# Side-chain changes in a minibinder against a flavodoxin-like domain

An arginine, the middle one of three that alternate along a short stretch of chain, marks the binding site on this flavodoxin-like domain-containing protein from Actinomycetes. The starting design, a 64-residue minibinder, pairs a β-strand with that stretch and lays other strands against a largely nonpolar surface of helix and sheet.

Target sequence: MEPVNVAIIYYSATGNLHALARAAADGAEKAGAHVRLRKVAELAPSEAIQAVPAWAQHVQDSADVVTASTDDIAWADAVLFGTPTRFGNPSGQLKAFIDSAGILWRQGKLADKVYSAFTASGTIHGGQESTILALSNVFYHWGGIIVPPATPIRSRPRGEIPTAPPMWPAMGRPAT

Starting binder sequence: SVSTRTVVRGESLYIPILVDGELFVFEIDRENKSVRVLSSSVDIDAERIEEAYFEGDELVIVYS

Here is the predicted structure of the unmutated complex.
């Protein structure tokens, strides 16, 4: 059984997406996947970046991360895209990389791969859902496979005593 | 700050990741060669993942 080829392609301005992408890559490698961790290029001029210390610092801190090319998509069995939320949309930097995949799309090289996305925001309801939906629309038009979540997840604080059974939706009822 | 765990179940790996109070959970399915985002950008007001394990078919994440 050949290992899964996973491309993790992300934009990060100040480091949160980078930290998340690196942790995902490390976990995937421990699972035996072949991983390509790739940042996308900045679009802003150097003067604009240097005017914001946290942005400039992150560009320096991530200098060793390989910049994505569309060959990384072609190589992958599964692609995970990461972006900050920008006005309810992916960052312009990630979208510019996505726009460069048009040749692969015409060649049929984007279809039948698994695509998924993650995003972050500094506020509740800051447009994370619309950002993910925008990327999902890209995956749809590429002929990609979007695998819905099937594993229920529950989180709790340490030391909390379970006093009620987990709530499970009734079989076949969509209202929960 | 970054806190993470790794949970293996069959041919799938589950990776809960906590970054600055936001929980993300990724799944890598080696059999079907897929990656899924099971949870994204859930604010749990936590600093660390203490445990992660399956209880039946449910992935349980314990935090502090």
């Amino acid at each position: 059984m050949e290992p899964v080829n996973v491309a993790i392609i992300y934009y990060s301005a100040t480091g949160n997406l980078h930290a998340l992408a690196r942790a995902a890559a490390d976990g995937a490698e421990k699972a035996g996947a072949h991983v390509r961790l790739r940042k996308v290029a900045e679009l802003a001029p150097s003067e604009a970046i240097q005017a914001v210390p946290a942005w400039a610092q992150h560009v320096q801190d991530s200098a060793d991360v390989v910049t994505a090319s569309t060959d990384d998509i072609a190589w992958a069995d599964a692609v995970l895209f990461g972006t900050p939320t920008r006005f309810g949309n992916p960052s312009g930097q990630l979208k510019a990389f996505i726009d460069s995949a048009g040749i692969l799309w015409r060649q049929g090289k984007l279809a039948d791969k698994v695509y998924s996305a993650f995003t972050a925001s500094g506020t509740i309801h800051g447009g994370q859902e619309s950002t993910i939906l925008a990327l999902s629309n890209v995956f749809y038009h590429w002929g990609g496979i979007i695998v819905p979540p099937a594993t229920p997840i529950r989180s709790r604080p340490r030391g909390e005593i379970p006093t009620a059974p987990p709530m499970w939706p009734a079989m076949g009822r969509p209202a929960t | 700050s970054v806190s993470t765990r790794t949970v293996v179940r069959g041919e799938s790996l589950y990776i809960p990741i906590l970054v600055d109070g936001e929980l993300f959970v990724f799944e890598i399915d080696r059999e079907n060669k897929s990656v899924r985002v099971l949870s994204s950008s859930v604010d749990i007001d936590a600093e660390r993942i203490e445990e992660a394990y399956f209880e039946g078919d449910e992935l349980v994440i314990v935090y502090s």

All structures and effects on binding described here come from computation, not experiment. Each round mutates the parent sequence, meaning the best design up to that point. Mutations are always in the binder, and target residues are labelled as such.

## Round 1: V25Y and L59D

With V25Y and L59D under evaluation, the result is a far looser predicted binder than the parent sequence, with no reliable placement on the target. Both original side chains pack against target I153, and L59 also forms backbone hydrogen bonds with target P152 and R154. A charge or a bulky ring may disrupt this nonpolar cluster, but their effects cannot be separated.

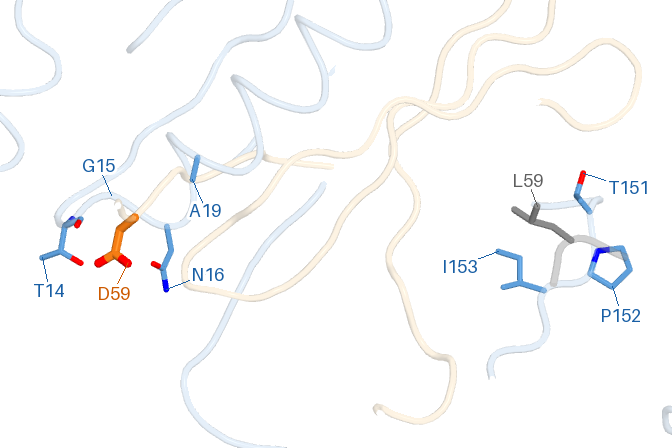
L59D, overlaid on the earlier design's pose near target T151, P152 and I153, with the old side chain gray, the new one orange and target residues blue. Only one of the repeated predictions is pictured each time, with dashes for its possible hydrogen bonds; the description keeps to bonds found in a majority of the models.

## Round 2: S40N

After S40N, predicted binding improves. Binder S40 only grazes target F118 and T119, whereas asparagine hydrogen-bonds to the backbone of target A117 and T119 and packs against F118. The longer amide probably reaches backbone groups that serine cannot. S40N enters the parent sequence.

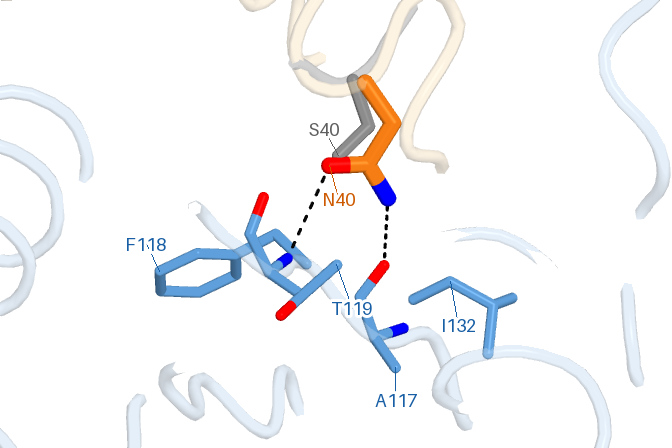
S40N with target A117, F118, T119 and I132.

## Round 3: L59Y

The L59Y variant is predicted to be a weaker binder than the parent sequence. Tyrosine keeps the backbone bonds to target P152 and R154 and the packing on I153. Elsewhere, however, binder Y14 loses target T151 and binder I61 loses target S155, suggesting that the ring is accommodated at its neighbours' expense. Leucine stays.

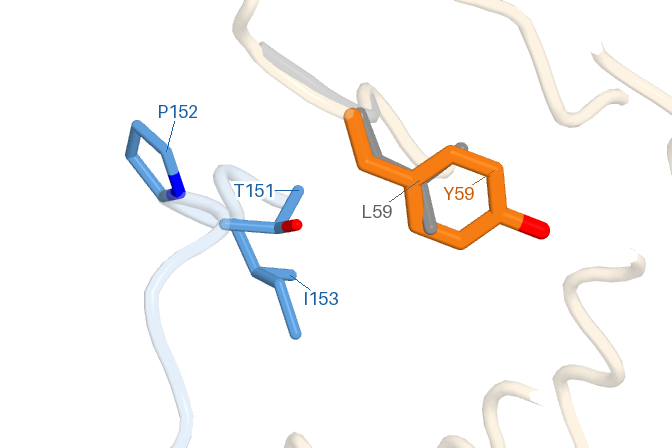
L59Y with target T151, P152 and I153.

## Round 4: Y63N

After Y63N, the binder is expected to bind about as before. Tyrosine's packing on target S155, R156 and P157 disappears, but the backbone pairing with R156 and R158 persists, and asparagine adds a hydrogen bond to the R156 backbone. The polar gain may offset the lost packing. The parent sequence is unchanged.

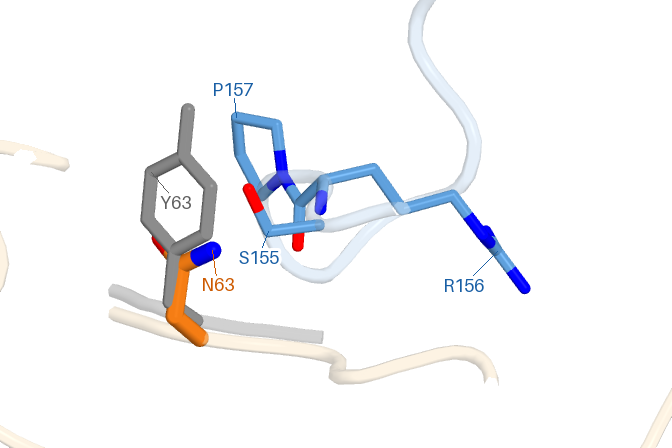
Y63N with target S155, R156 and P157.

## Round 5: E22F and Y53D

Introducing E22F and Y53D gives a looser predicted binder. Binder E22 lies at the margin of target A120 and S121, and phenylalanine only brushes S121. Aspartate at 53 loses tyrosine's hydrogen bond to target R156, probably because it is too short to reach. Binder E55 gains a salt bridge to that arginine and E58 gains packing on target I153, while binder L38 loses target T151. Neither mutation is kept.

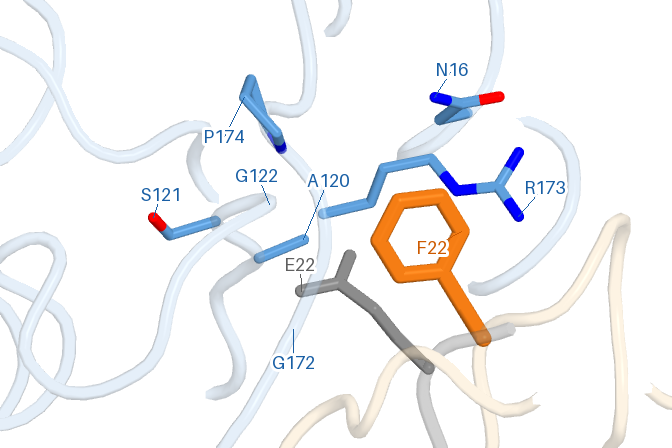
E22F with target residues including N16, A120, S121 and G122.

## Round 6: F26Y, K33L and R36K

Following F26Y, K33L and R36K, computed binding deteriorates sharply and the complex cannot be modelled with confidence. In the parent sequence, F26 sits among target L20, A24, L80 and F118, K33 lies against target V4 and D77, and R36 contacts target V147 and the P148 backbone. Burying a hydroxyl in the nonpolar pocket around position 26 is a plausible cost, although no variant tests it alone.

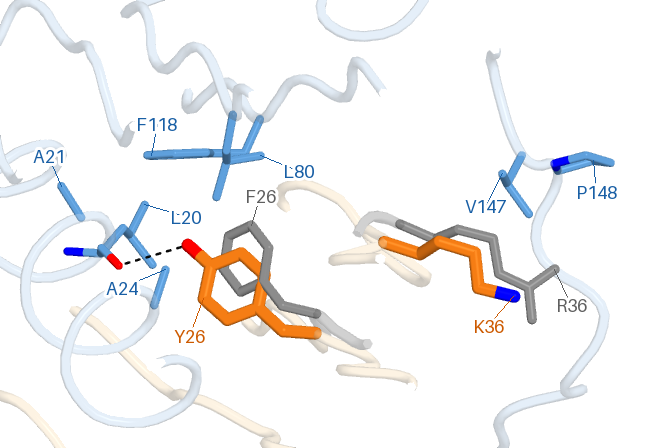
F26Y and R36K with target L20, A24, L80, F118, V147 and P148.

## Round 7: E22Y and L38I

The variant carrying E22Y and L38I is weaker than the parent sequence in the prediction. Tyrosine turns a marginal contact into a hydrogen bond with the backbone of target S121. Isoleucine, which branches closer to the backbone than leucine, retains target P149 and I153 but loses T151. Either mutation could be responsible, and both are discarded.

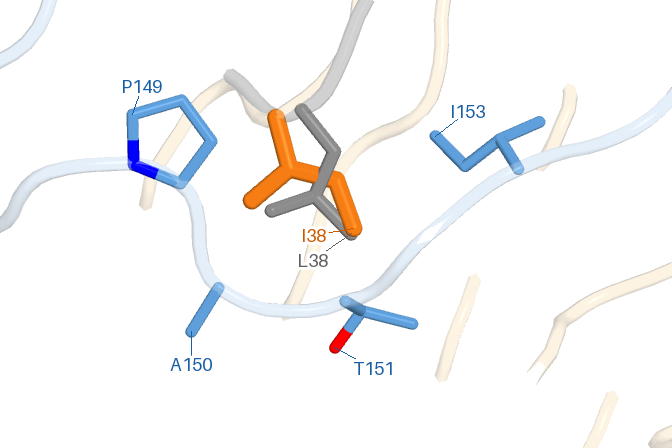
L38I with target P149, A150, T151 and I153.

## Round 8: V37Y and Y63F

After V37Y and Y63F, the binder is predicted to bind far more loosely, and its position becomes uncertain. Binder V37 normally makes a backbone hydrogen bond to target S116. Because position 63 tolerates losing its whole ring in round 4, crowding by tyrosine at 37 is the likelier explanation, though it remains an inference.

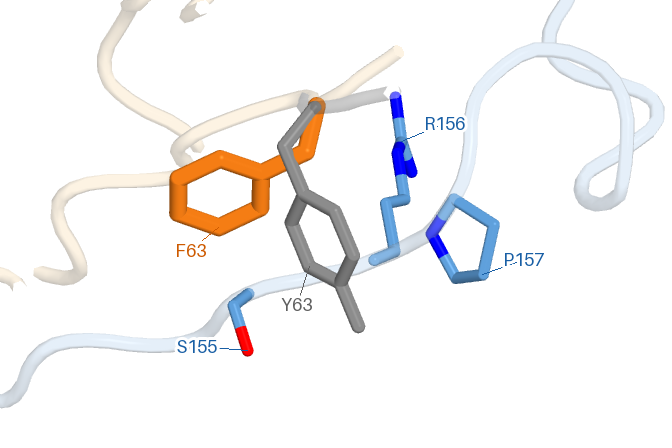
Y63F with target S155, R156 and P157.

## Round 9: E11R and L59E

With E11R and L59E, the design is a much looser predicted binder, and no dependable complex emerges. Binder E11 is a loop residue resting on target M1, while L59 lies within the paired strand, against target I153. As in round 1, an acid replaces this leucine. Removing a carboxylate from water may be costly here, but each case includes a second mutation.

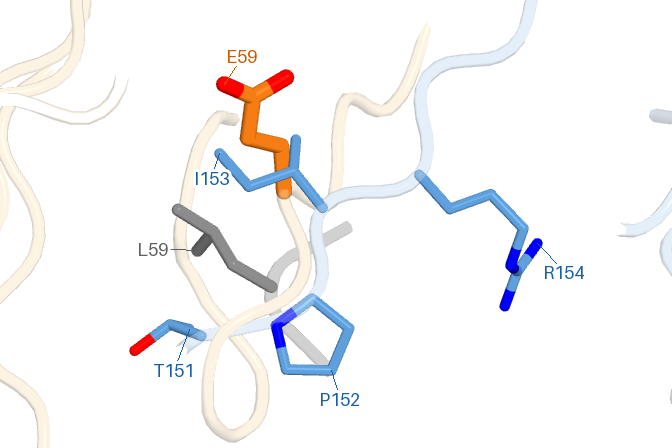
L59E, overlaid on the earlier design's pose near target T151, P152, I153 and R154.

## Round 10: Y14A, E27P and S39V

On introducing Y14A, E27P and S39V, predicted binding deteriorates greatly, leaving no credible bound arrangement. In the parent sequence, Y14 packs on target T151, E27 skims the same residue, and S39 skims target I153. Alanine removes the aromatic surface, and proline removes a backbone hydrogen-bond donor from a strand, so both the interface and the binder's own sheet may suffer.

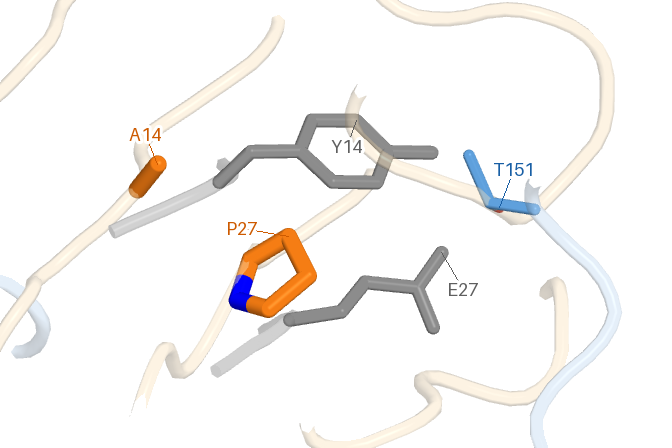
Y14A and E27P, overlaid on the earlier design's pose near target T151.

## Round 11: D20E and V37T

The variant with D20E and V37T is predicted to be stronger than the parent sequence. Threonine keeps valine's shape and backbone bond to target S116, while adding hydrogen bonds to S116 and the A117 backbone. Glutamate at 20 gives up aspartate's hydrogen bond to target N16. Binder N40 now packs on target T119, binder S41 bonds to target Q128, and binder R48 no longer sits near the like-charged target R158, although binder E11 loses target M1. The new hydroxyl is a plausible contributor, but it is not tested alone. Both mutations are carried forward.

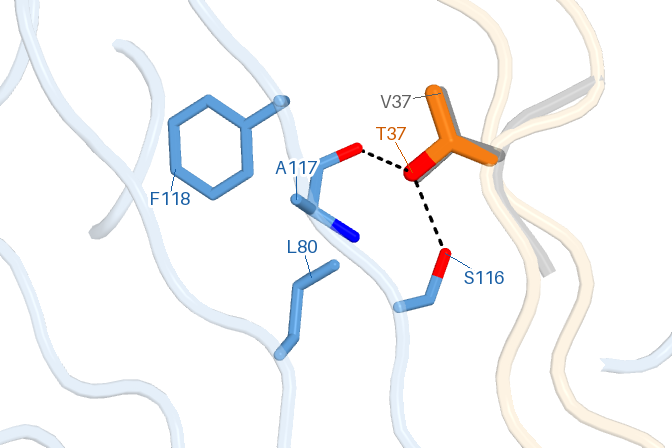
V37T with target L80, S116, A117 and F118.

## Round 12: E22F

After E22F alone, the binder is expected to bind more loosely. Glutamate lightly touches target A120, S121 and Q128, and phenylalanine only S121. Binder N40 also loses its packing on target T119, and binder S41 its bond to target Q128. The ring appears to find no useful surface while unsettling nearby contacts. E22 is retained.

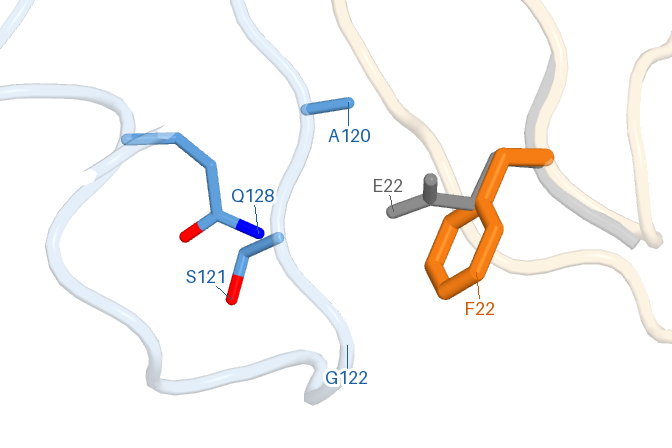
E22F with target A120, S121, G122 and Q128.

## Round 13: I28L and V35L

Combining I28L and V35L yields a tighter predicted binder. Position 28 keeps target A28 and adds A33. Position 35 keeps target V6 and L80 and exchanges A78 for I8, suggesting that leucine reaches further into the nonpolar surface. Binder E11 regains target M1 and binder R36 bonds to the backbone of target V147, while binder R30 and T37 lose hydrogen bonds to target A31 and S116, respectively. The leucines enter the parent sequence together, their separate contributions unknown.

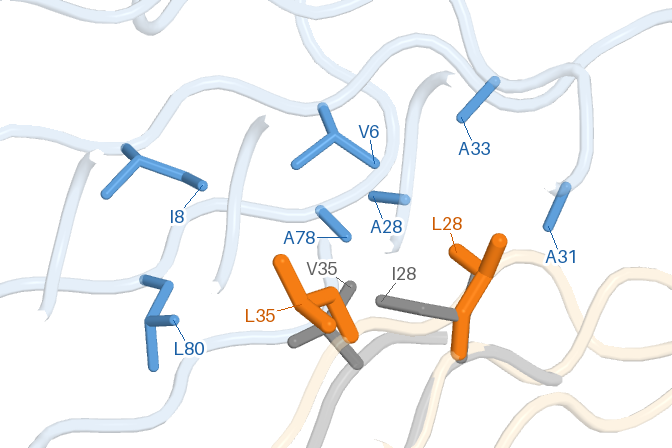
V35L and I28L with target V6, I8, A28, A33, A78 and L80.

## Round 14: V19F, R36V and Y63H

After V19F, R36V and Y63H, computed binding improves. Phenylalanine at 19 adds target A19 to the contacts with N16 and L20. Valine at 36 trades arginine's bonds to the backbone of target V147 and P148 for packing on S116, while still touching V147. Histidine preserves tyrosine's packing and strand pairing and adds a hydrogen bond to the backbone of target R156. Binder L13, I17 and F24 each shed some packing. All three mutations are kept, with no individual credit assignable.

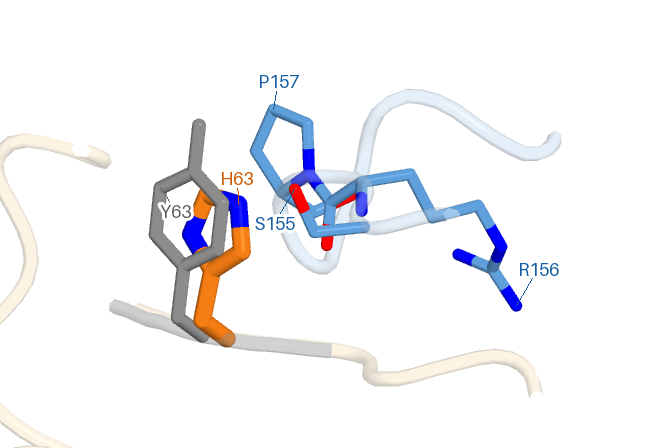
Y63H with target S155, R156 and P157.

## Round 15: Y14L and E22A

The variant carrying Y14L and E22A is predicted to be far weaker than the parent sequence. Leucine scarcely reaches target T151, on which tyrosine packs, and alanine loses glutamate's faint contacts with target A120 and S121. Binder V2, E11 and V62 also lose target A19, M1 and R156, respectively. These scattered losses suggest a broader shift that the local contacts do not fully explain.

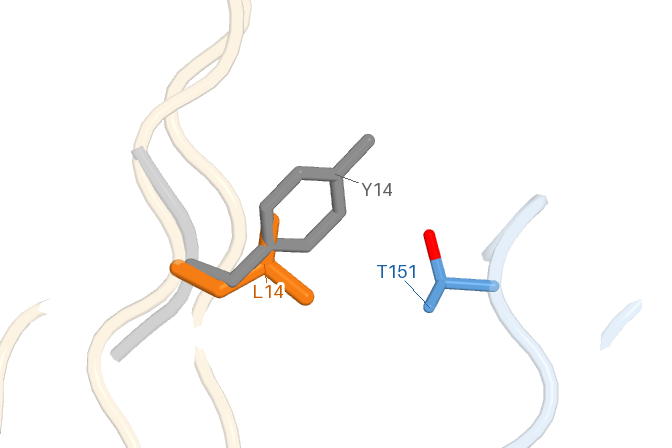
Y14L with target T151.

## Round 16: I61V

After I61V, the binder is expected to bind much as before. The shorter side chain loses its packing on target S155 but preserves the backbone bonds to R154 and R156. Strand pairing seems to matter more here than the extra carbon. The parent sequence keeps isoleucine.

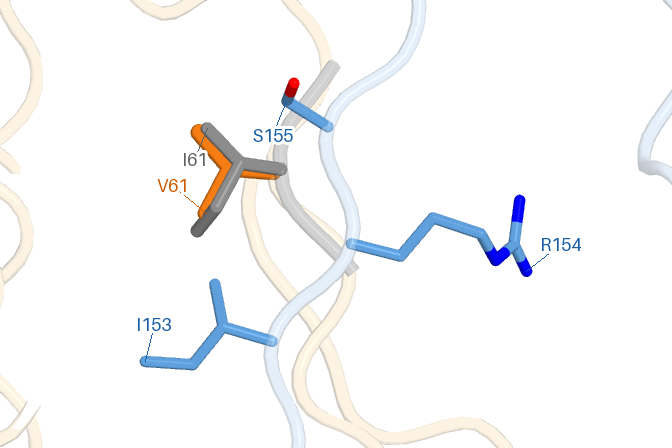
I61V with target I153, R154 and S155.

## Round 17: V36H and V62E

With V36H and V62E, the design is about as tight a predicted binder as the parent sequence. Histidine keeps target V147 but loses S116. Glutamate replaces valine's packing on target R156 with a salt bridge and still packs on R158. Binder E55 also bridges to target R156, while binder V60 loses target R154. Added charge pairing may simply balance the lost packing, and neither mutation is adopted.

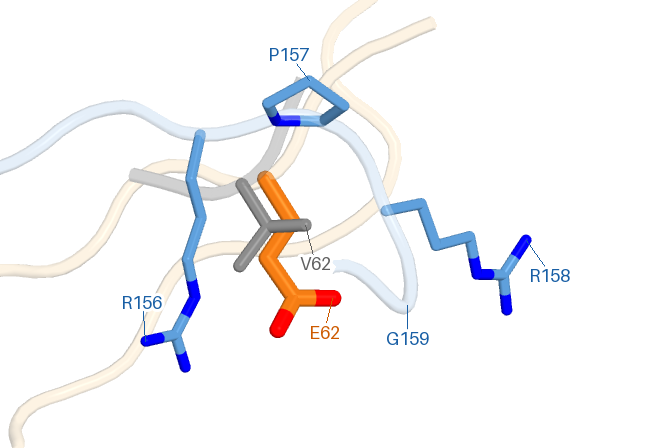
V62E with target R156, P157, R158 and G159.

## Round 18: E22F, N32R and I61V

Following E22F, N32R and I61V, predicted binding deteriorates markedly. Phenylalanine again only brushes target S121, loop position 32 has no lasting target contact either way, and valine again loses target S155. Binder T37 and N40 gain some contacts, but N40 loses packing on target T119, and binder V2 and E11 lose target A19 and M1. Rounds 12 and 16 point to E22F more than I61V, though N32R may contribute, and the contacts leave the size of the drop unexplained.

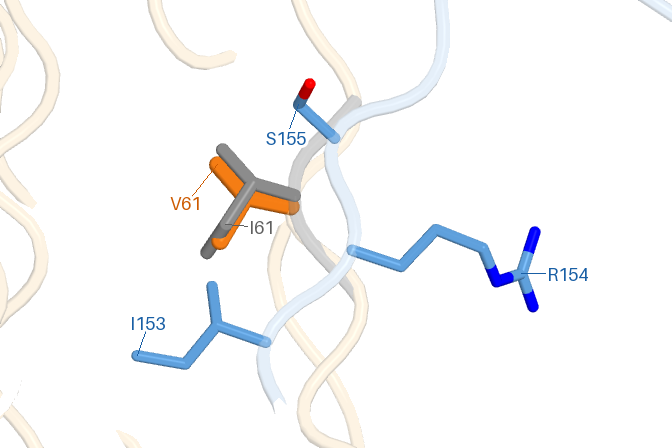
I61V with target I153, R154 and S155.

## Final design

The best design is that of round 14, carrying V19F, D20E, I28L, V35L, R36V, V37T, S40N and Y63H. Its interface is modelled with confidence, and it is predicted to bind far better than the starting design.

Final binder sequence: SVSTRTVVRGESLYIPILFEGELFVFELDRENKSLVTLSNSVDIDAERIEEAYFEGDELVIVHS

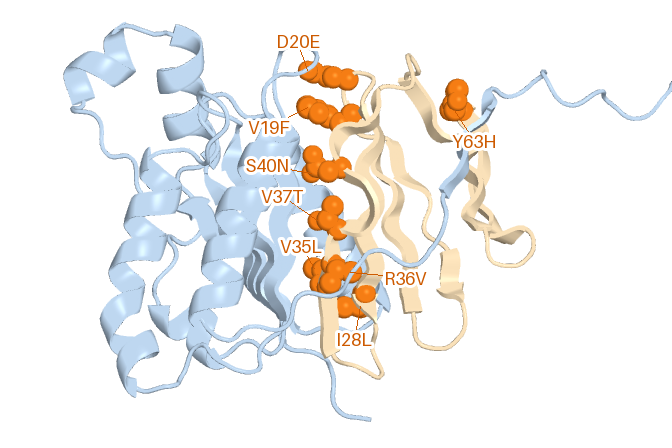
The final complex, with the target pale blue, the binder pale orange and side chains that differ from the start as orange spheres.

## What the target wants from a binder

The predictions favor a binder strand that pairs with target P152 to R158 through positions 59, 61 and 63. Leucine suits position 59, against target I153. Position 61 accepts isoleucine or valine, and 63 accepts tyrosine, asparagine or histidine. Binder E50, Y53, E55 and E58 meet the target arginines, but a further acid at 62 shows no net benefit in the combination tried.

Beside target S116 to T119, the predictions favor compact polar side chains that reach the backbone: asparagine at 40 and, with less certainty, threonine at 37. The nonpolar surface formed by target V6, I8, L20, A24, A33, L80 and F118 is covered by phenylalanines at binder 19, 24 and 26 and leucines at 28 and 35.

The clearest changes to avoid are tyrosine at 59 and phenylalanine at 22, each unfavorable alone. Every variant that replaces E22 or Y14 fares worse, despite their modest contacts. Acids at 59, tyrosine at 26 or 37 and proline at 27 also warrant caution, although their predicted penalties appear only alongside other mutations.